The site to be covered on this 2'-5' RNA ligase from Cytophagales mixes greasy methionine, proline and aromatic side chains with histidines and positively charged arginines. A binder has to bury the nonpolar surface without stranding the polar groups beside it. All structures and binding effects here are computed estimates, untested by experiment.

Target sequence: MDQPTGMSRYFIAIIPPSPIEEEAMALKNHFKEKYNSKGSLNSAPHITLHMPFMWKEKNEEKLIGALKSFVTDQKMFPIALSGFGSFPPRVVFINVKPSEELNLLQSRLQKFCKSELNLFNAQYKDLPFHPHITIAFRDLKKDKFAVAWSEFREKTFEASFPVNRISLLKHDTRYWQPLYHFDF

The starting design, a 93-residue helical minibinder: MSPTDKLLMFMRFFYWNYLPDLIEDLSEKTGYTEAEVSAAFVLIIEEIADADDNFTIERVLEPFREFGFSEEVLEMLRKEFKKAYKEFEKLIQ

The two are predicted to dock like this:
Amino acid sequence: MDQPTGMSRYFIAIIPPSPIEEEAMALKNHFKEKYNSKGSLNSAPHITLHMPFMWKEKNEEKLIGALKSFVTDQKMFPIALSGFGSFPPRVVFINVKPSEELNLLQSRLQKFCKSELNLFNAQYKDLPFHPHITIAFRDLKKDKFAVAWSEFREKTFEASFPVNRISLLKHDTRYWQPLYHFDF
Amino acid sequence: MSPTDKLLMFMRFFYWNYLPDLIEDLSEKTGYTEAEVSAAFVLIIEEIADADDNFTIERVLEPFREFGFSEEVLEMLRKEFKKAYKEFEKLIQ
């Protein structure tokens, strides 16, 4: 059900390709089944590049057009996933190995979105970026987290893939739906 | 605009305008790296964006406490959120 003001919530992310997407989704379902934490299932597995923001639905085509322009000069690059991390006492995630190209993509996107999406005059200050793929957060209880982290802290997960697109996700009042994929 | 939408706008404003000046101190007080502090804020903002329409500004510290920030850090954030919110309200009226 749409917002009363004609605004919707969006964010921008990298969604890993098959079979990595399905493997990460299976981990999210594992947390639902074993640890009673299903909040991460509201979205596809992803690396967030730009936090959630509000945008008028009537201007959605302008948002899509801007992001098409943003990716015009972007080259694909590889990234790797390696094992798991946590933000105790509630967040478990798949680690993303350091990547200069990923940091540059995120930084360039942030600057682009500030000029197009932010209604307030913000100073340009680079904030550090910690890429990760969340598999459990918001509804993971402390006691469940302790058990889950003991399972995951030395568990292996190894994958790599080319980053060749970014995605715009839109909240439909319950789930984040991929609205558009912007190929490089 | 719902109360949650307003809180989301405020948290984005805070992230860009206030967090850069606080992130080193927060890193020291939490033991997280600055990158981890930034990521924690983004995750909390994602939680707010996934909430129902009634998540009001008066509850802003709840997701930070649940995330595991100490009472010392929460008191620091309370002061900074109060200051930032006054500025934010002037800009959006």

Each mutant carries one replacement and is compared with the parent sequence, meaning the best design so far.

Is W16Q a favourable change for binding the target?

Prediction: Neutral, neither favourable nor harmful. Trp16, on the binder's first helix, rests against target Gln110, Lys114 and Leu127, whereas glutamine only grazes target Gln123 and Tyr124. The large indole ring seems to contribute little overall. The parent sequence stays.

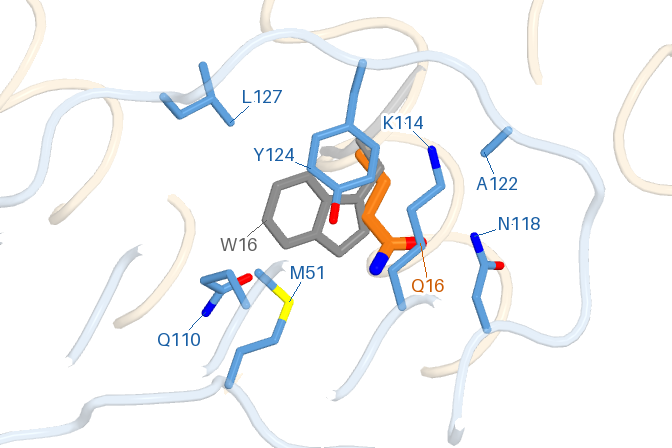
W16Q near target Gln110, Lys114 and Leu127, with the old side chain gray, the new one orange and target residues blue. These views use one predicted model apiece and draw its polar contacts as dashes; the text counts only contacts that most of the models share.

What happens to binding if we go with E47R?

Prediction: It gets much weaker. Glu47, on the binder's second helix, lies against target Arg138, and with arginine there is no reliable bound arrangement. Putting one positive charge beside another probably causes repulsion. Glu47 is kept.

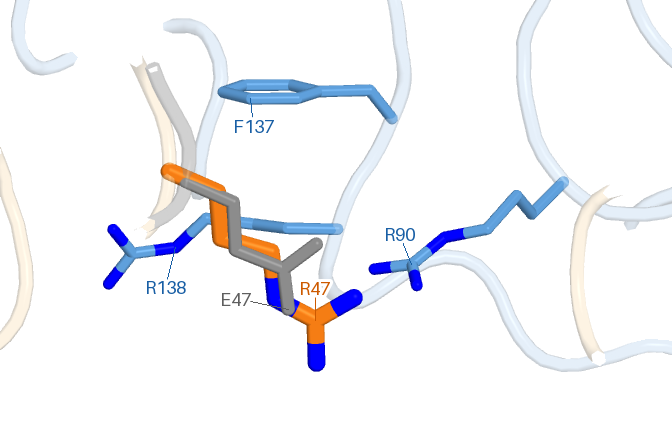
E47R laid onto the parent's pose, with target Arg90, Phe137 and Arg138.

How would you describe the impact of S38K on binding?

Prediction: Strongly negative, most likely. Ser38, on the binder's second helix, nestles against target Pro128 and hydrogen-bonds to its backbone. The mutant cannot be placed with confidence, perhaps because a long lysine cannot fit where a small hydroxyl does. Ser38 remains.

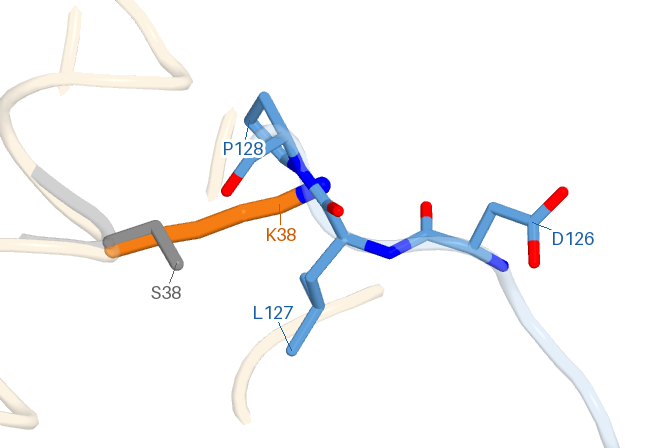
S38K laid onto the parent's pose, with target Asp126, Leu127 and Pro128.

Does the D50Q mutant bind more tightly than the parent sequence?

Prediction: No, binding is essentially unchanged. Asp50, ending the binder's second helix, forms a salt bridge with target Arg138 and hydrogen bonds with Asn42 and His171. Glutamine keeps only the Asn42 bond but leans on target Trp176, while binder Glu47 reaches target Phe137. The new packing may offset the lost charge pair. Asp50 stays.

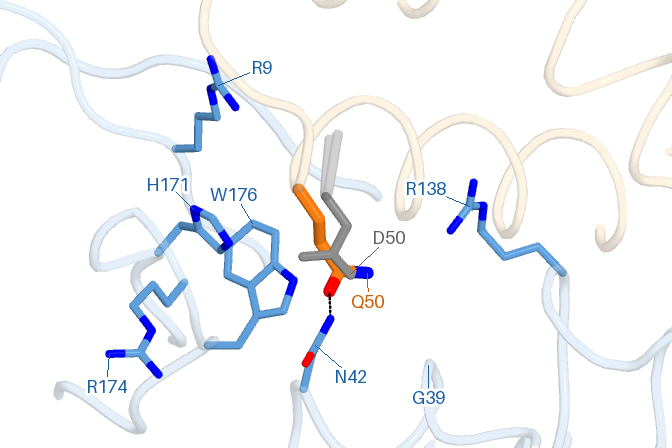
D50Q among target Asn42, Arg138, His171 and Trp176.

How does the A49V mutant compare with the parent sequence in affinity?

Prediction: It falls short. Ala49, on the binder's second helix, fits against target Pro52 and Trp176, and its backbone hydrogen-bonds to target Arg9. Valine exchanges all this for contact with target His171, and neighbouring binder Asp50 loses its hold on target Asn42. The branched side chain is probably too bulky, so alanine stays.

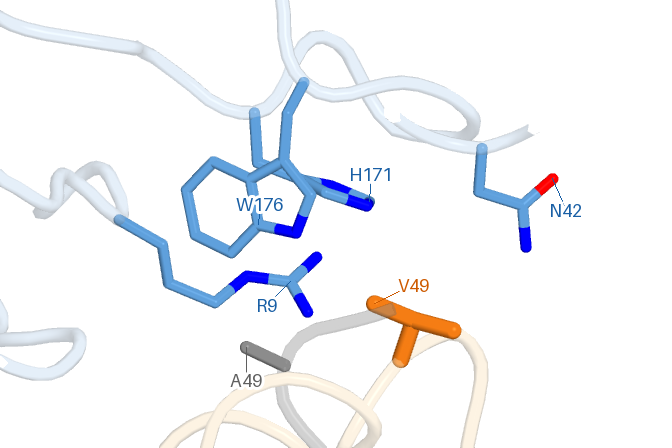
A49V near target Arg9, His171 and Trp176, with the old binder laid onto the new pose.

Could you say whether L8G favours binding?

Prediction: No, it is very unfavourable. Leu8, on the binder's first helix, sits against target Arg9 and Met54. Glycine makes no lasting contact, and the backbone bond from binder Ala51 to target Arg9 disappears too. Removing the side chain likely leaves a gap and loosens the helix. Leu8 is retained.

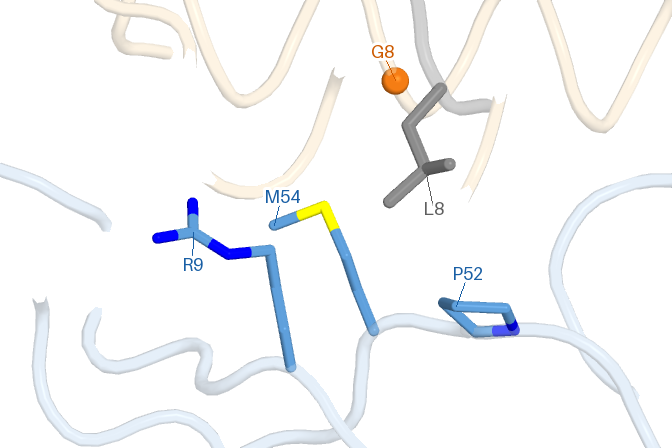
L8G beside target Arg9, Pro52 and Met54.

What happens to binding with L19M?

Prediction: Nothing really; it is roughly unchanged. Leucine and methionine both touch target Leu127 from the binder's first helix, so either flexible nonpolar side chain seems adequate. The parent sequence stands.

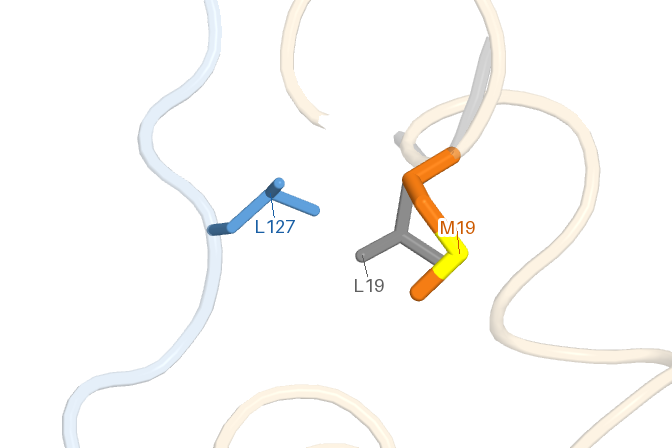
L19M next to target Leu127.

How would you describe the impact of W16F?

Prediction: Positive, most likely. Phenylalanine at binder position 16 keeps tryptophan's contact with target Gln110, gives up Lys114 and Leu127, and reaches Met51. Since glutamine merely matches tryptophan, the benefit may come from a compact nonpolar ring settling against the methionine. This mutant becomes the parent sequence.

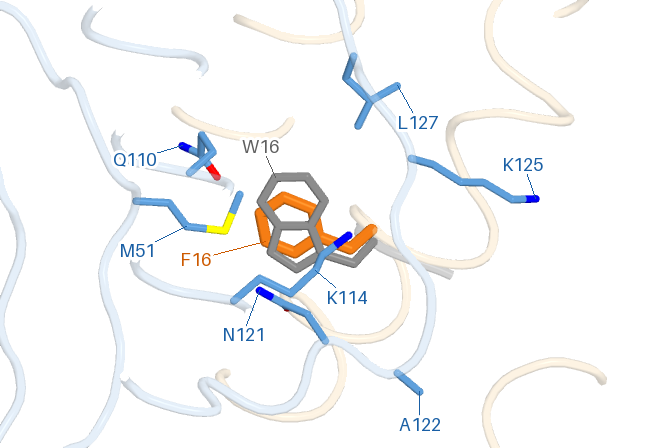
W16F with target Met51, Gln110, Lys114 and Leu127.

Does the A49G mutant bind the target more tightly than its parent?

Prediction: No; binding is far weaker. Glycine at binder position 49 preserves the backbone bond to target Arg9 but loses the packing against Pro52 and Trp176. Further along the helix, binder Ala39 and Leu43 part from target His130 and His132. With valine also worse, alanine's methyl appears to be the size that fits, and its preference for helices may help. Ala49 stays.

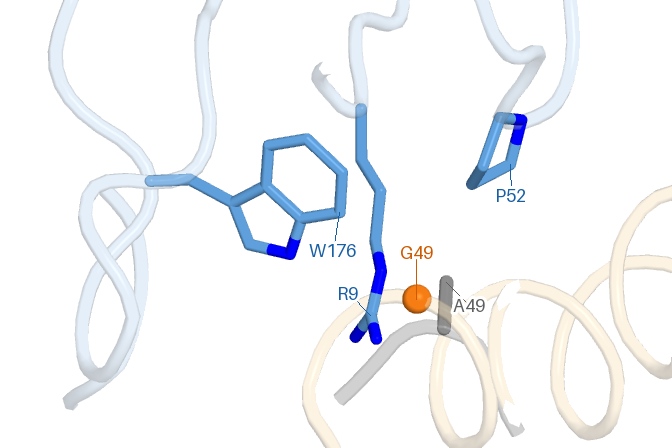
A49G beside target Arg9, Pro52 and Trp176.

How does the L8Q mutant compare with the parent sequence in affinity?

Prediction: It falls far short. Glutamine at binder position 8 still touches target Arg9, but binder Phe16 loses target Gln110, and binder Ala49 loses target Pro52 and Trp176. Taken with the glycine result, this suggests that the position needs nonpolar bulk to seat the binder. Leu8 is kept.

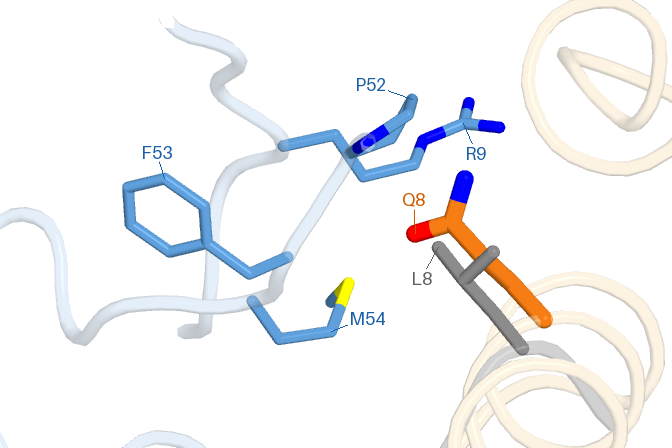
L8Q with target Arg9, Pro52, Phe53 and Met54.

Is P63I a favourable change for binding?

Prediction: Neither favourable nor harmful. Pro63, on the binder's third helix, has no persistent target contact. Isoleucine reaches target Arg90, which also gains a salt bridge with binder Glu47. However, binder Tyr32 loses its bond to the backbone of target Pro88, and binder Leu43 leaves target His132. Gains and losses may cancel, and the parent sequence stays.

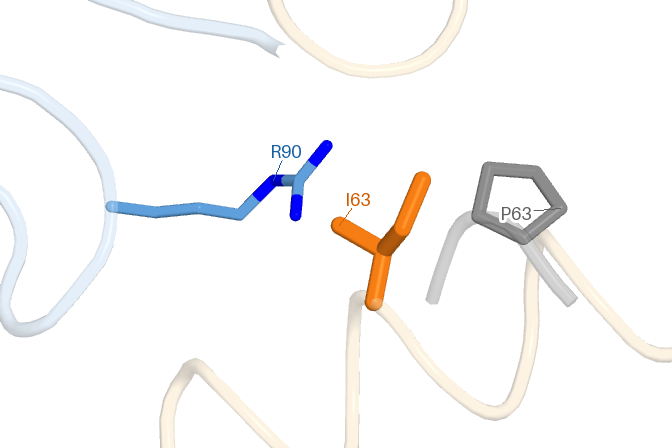
P63I near target Arg90.

What happens to binding if we go with A51S?

Prediction: It stays about the same. Binder position 51, in a loop, bonds to target Arg9 through its backbone, which serine does equally well. A salt bridge between binder Glu66 and target Arg90 is lost at no apparent cost. Ala51 remains.

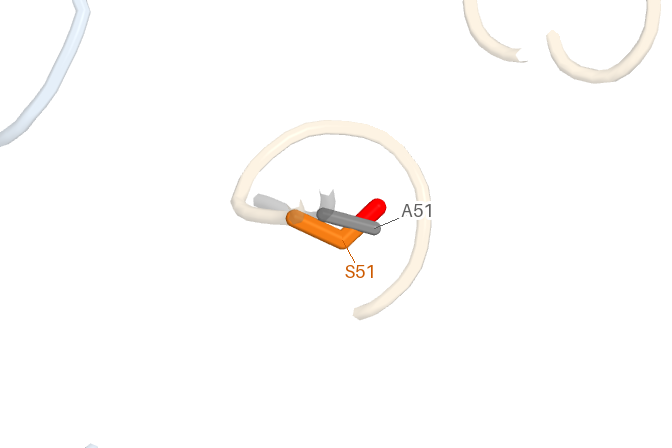
A51S, with no target residue close enough to be drawn.

How would you describe the impact of E36N on binding?

Prediction: Negative, most likely. Glu36, on the binder's second helix, lies against target Phe87. Asparagine keeps that contact and adds a hydrogen bond to target His130, but binder Ala35 loses its contact with that histidine, and binder Asp21 its salt bridge with target Lys125. The new bond may come at the price of a poorer overall fit. Glu36 stays.

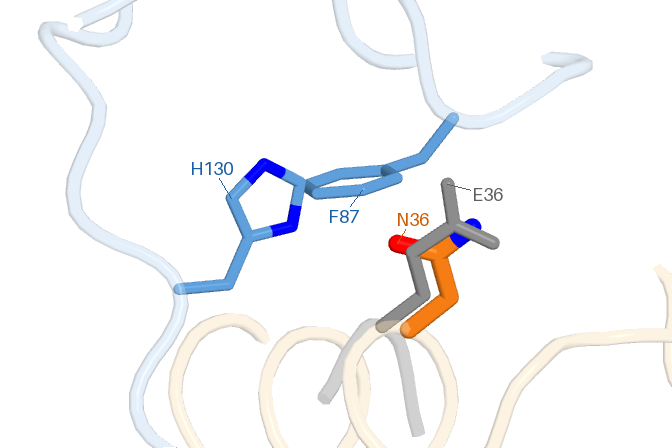
E36N beside target Phe87 and His130.

Does the R12N mutant bind more tightly than the parent sequence?

Prediction: Yes, it binds more tightly. Arg12, on the binder's first helix, touches target Met51, Phe53, Leu119 and Phe120 and bonds to the Leu119 backbone. Asparagine gives up Leu119, keeps the other three and bonds to the backbone of target Pro52. Binder Met9 and Phe16 also gain contacts with target Met54 and His50, respectively. A short, neutral side chain may let the helix settle closer. The Pro52 bond alone is unlikely to explain the gain, since arginine also makes it in mutants that fare no better. This mutant is the new parent sequence.

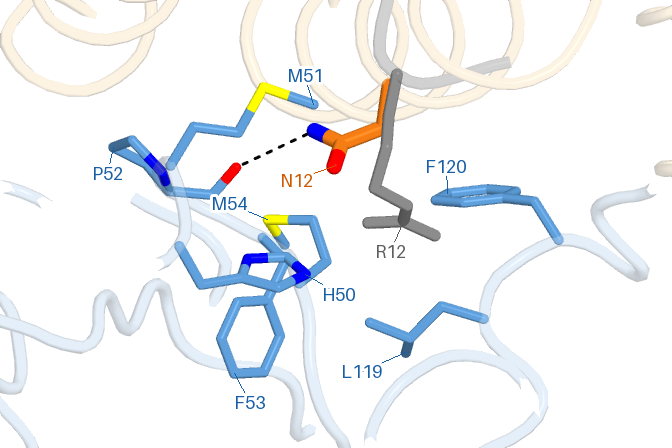
R12N among target Met51, Pro52, Phe53, Leu119 and Phe120.

How does the I45Q mutant compare with the parent sequence in affinity?

Prediction: It matches the parent closely. Isoleucine and glutamine both meet target Met51 from the binder's second helix, although binder Ala39 loses touch with target His130 in the mutant. Glutamine's methylene groups may supply enough packing. Ile45 is retained.

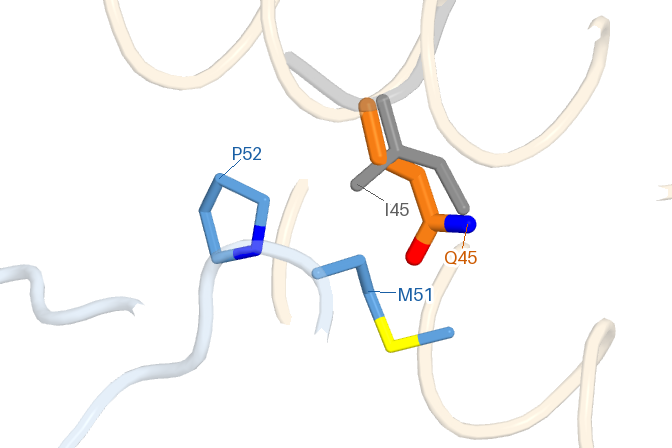
I45Q next to target Met51 and Pro52.

The best design carries W16F and R12N. It is predicted to bind far better than the starting design, with a confidently modelled interface.

Final sequence: MSPTDKLLMFMNFFYFNYLPDLIEDLSEKTGYTEAEVSAAFVLIIEEIADADDNFTIERVLEPFREFGFSEEVLEMLRKEFKKAYKEFEKLIQ

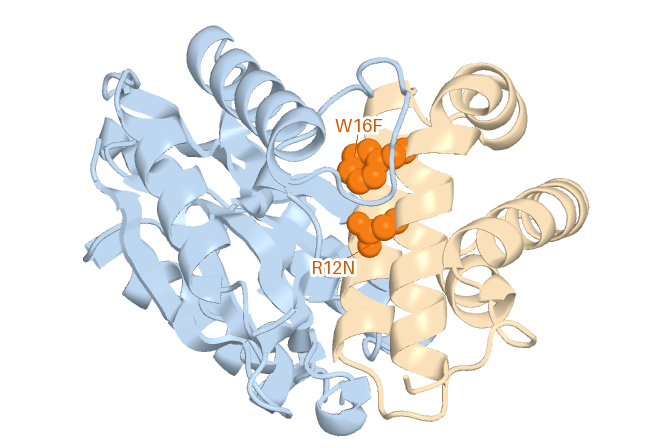
The final complex, with the target pale blue, the binder pale orange and the side chains that differ from the start as orange spheres.

For this target, the predictions favour a close fit around its stretch from His50 to Met54. On the binder's first helix, that means nonpolar leucine at position 8, short polar asparagine at 12 and a compact aromatic ring at 16. On the second, they favour a small serine at 38 against the backbone of target Pro128, alanine at 49 against target Pro52 and Trp176, and glutamate at 36 and 47, beside target Phe87 and Arg138 respectively.

Binder positions 19, 45, 50, 51 and 63 tolerate the replacements tried, without predicted gain. The changes to avoid are a long positive side chain at 38 or 47, glycine at 8 or 49, glutamine at 8, valine at 49 and asparagine at 36.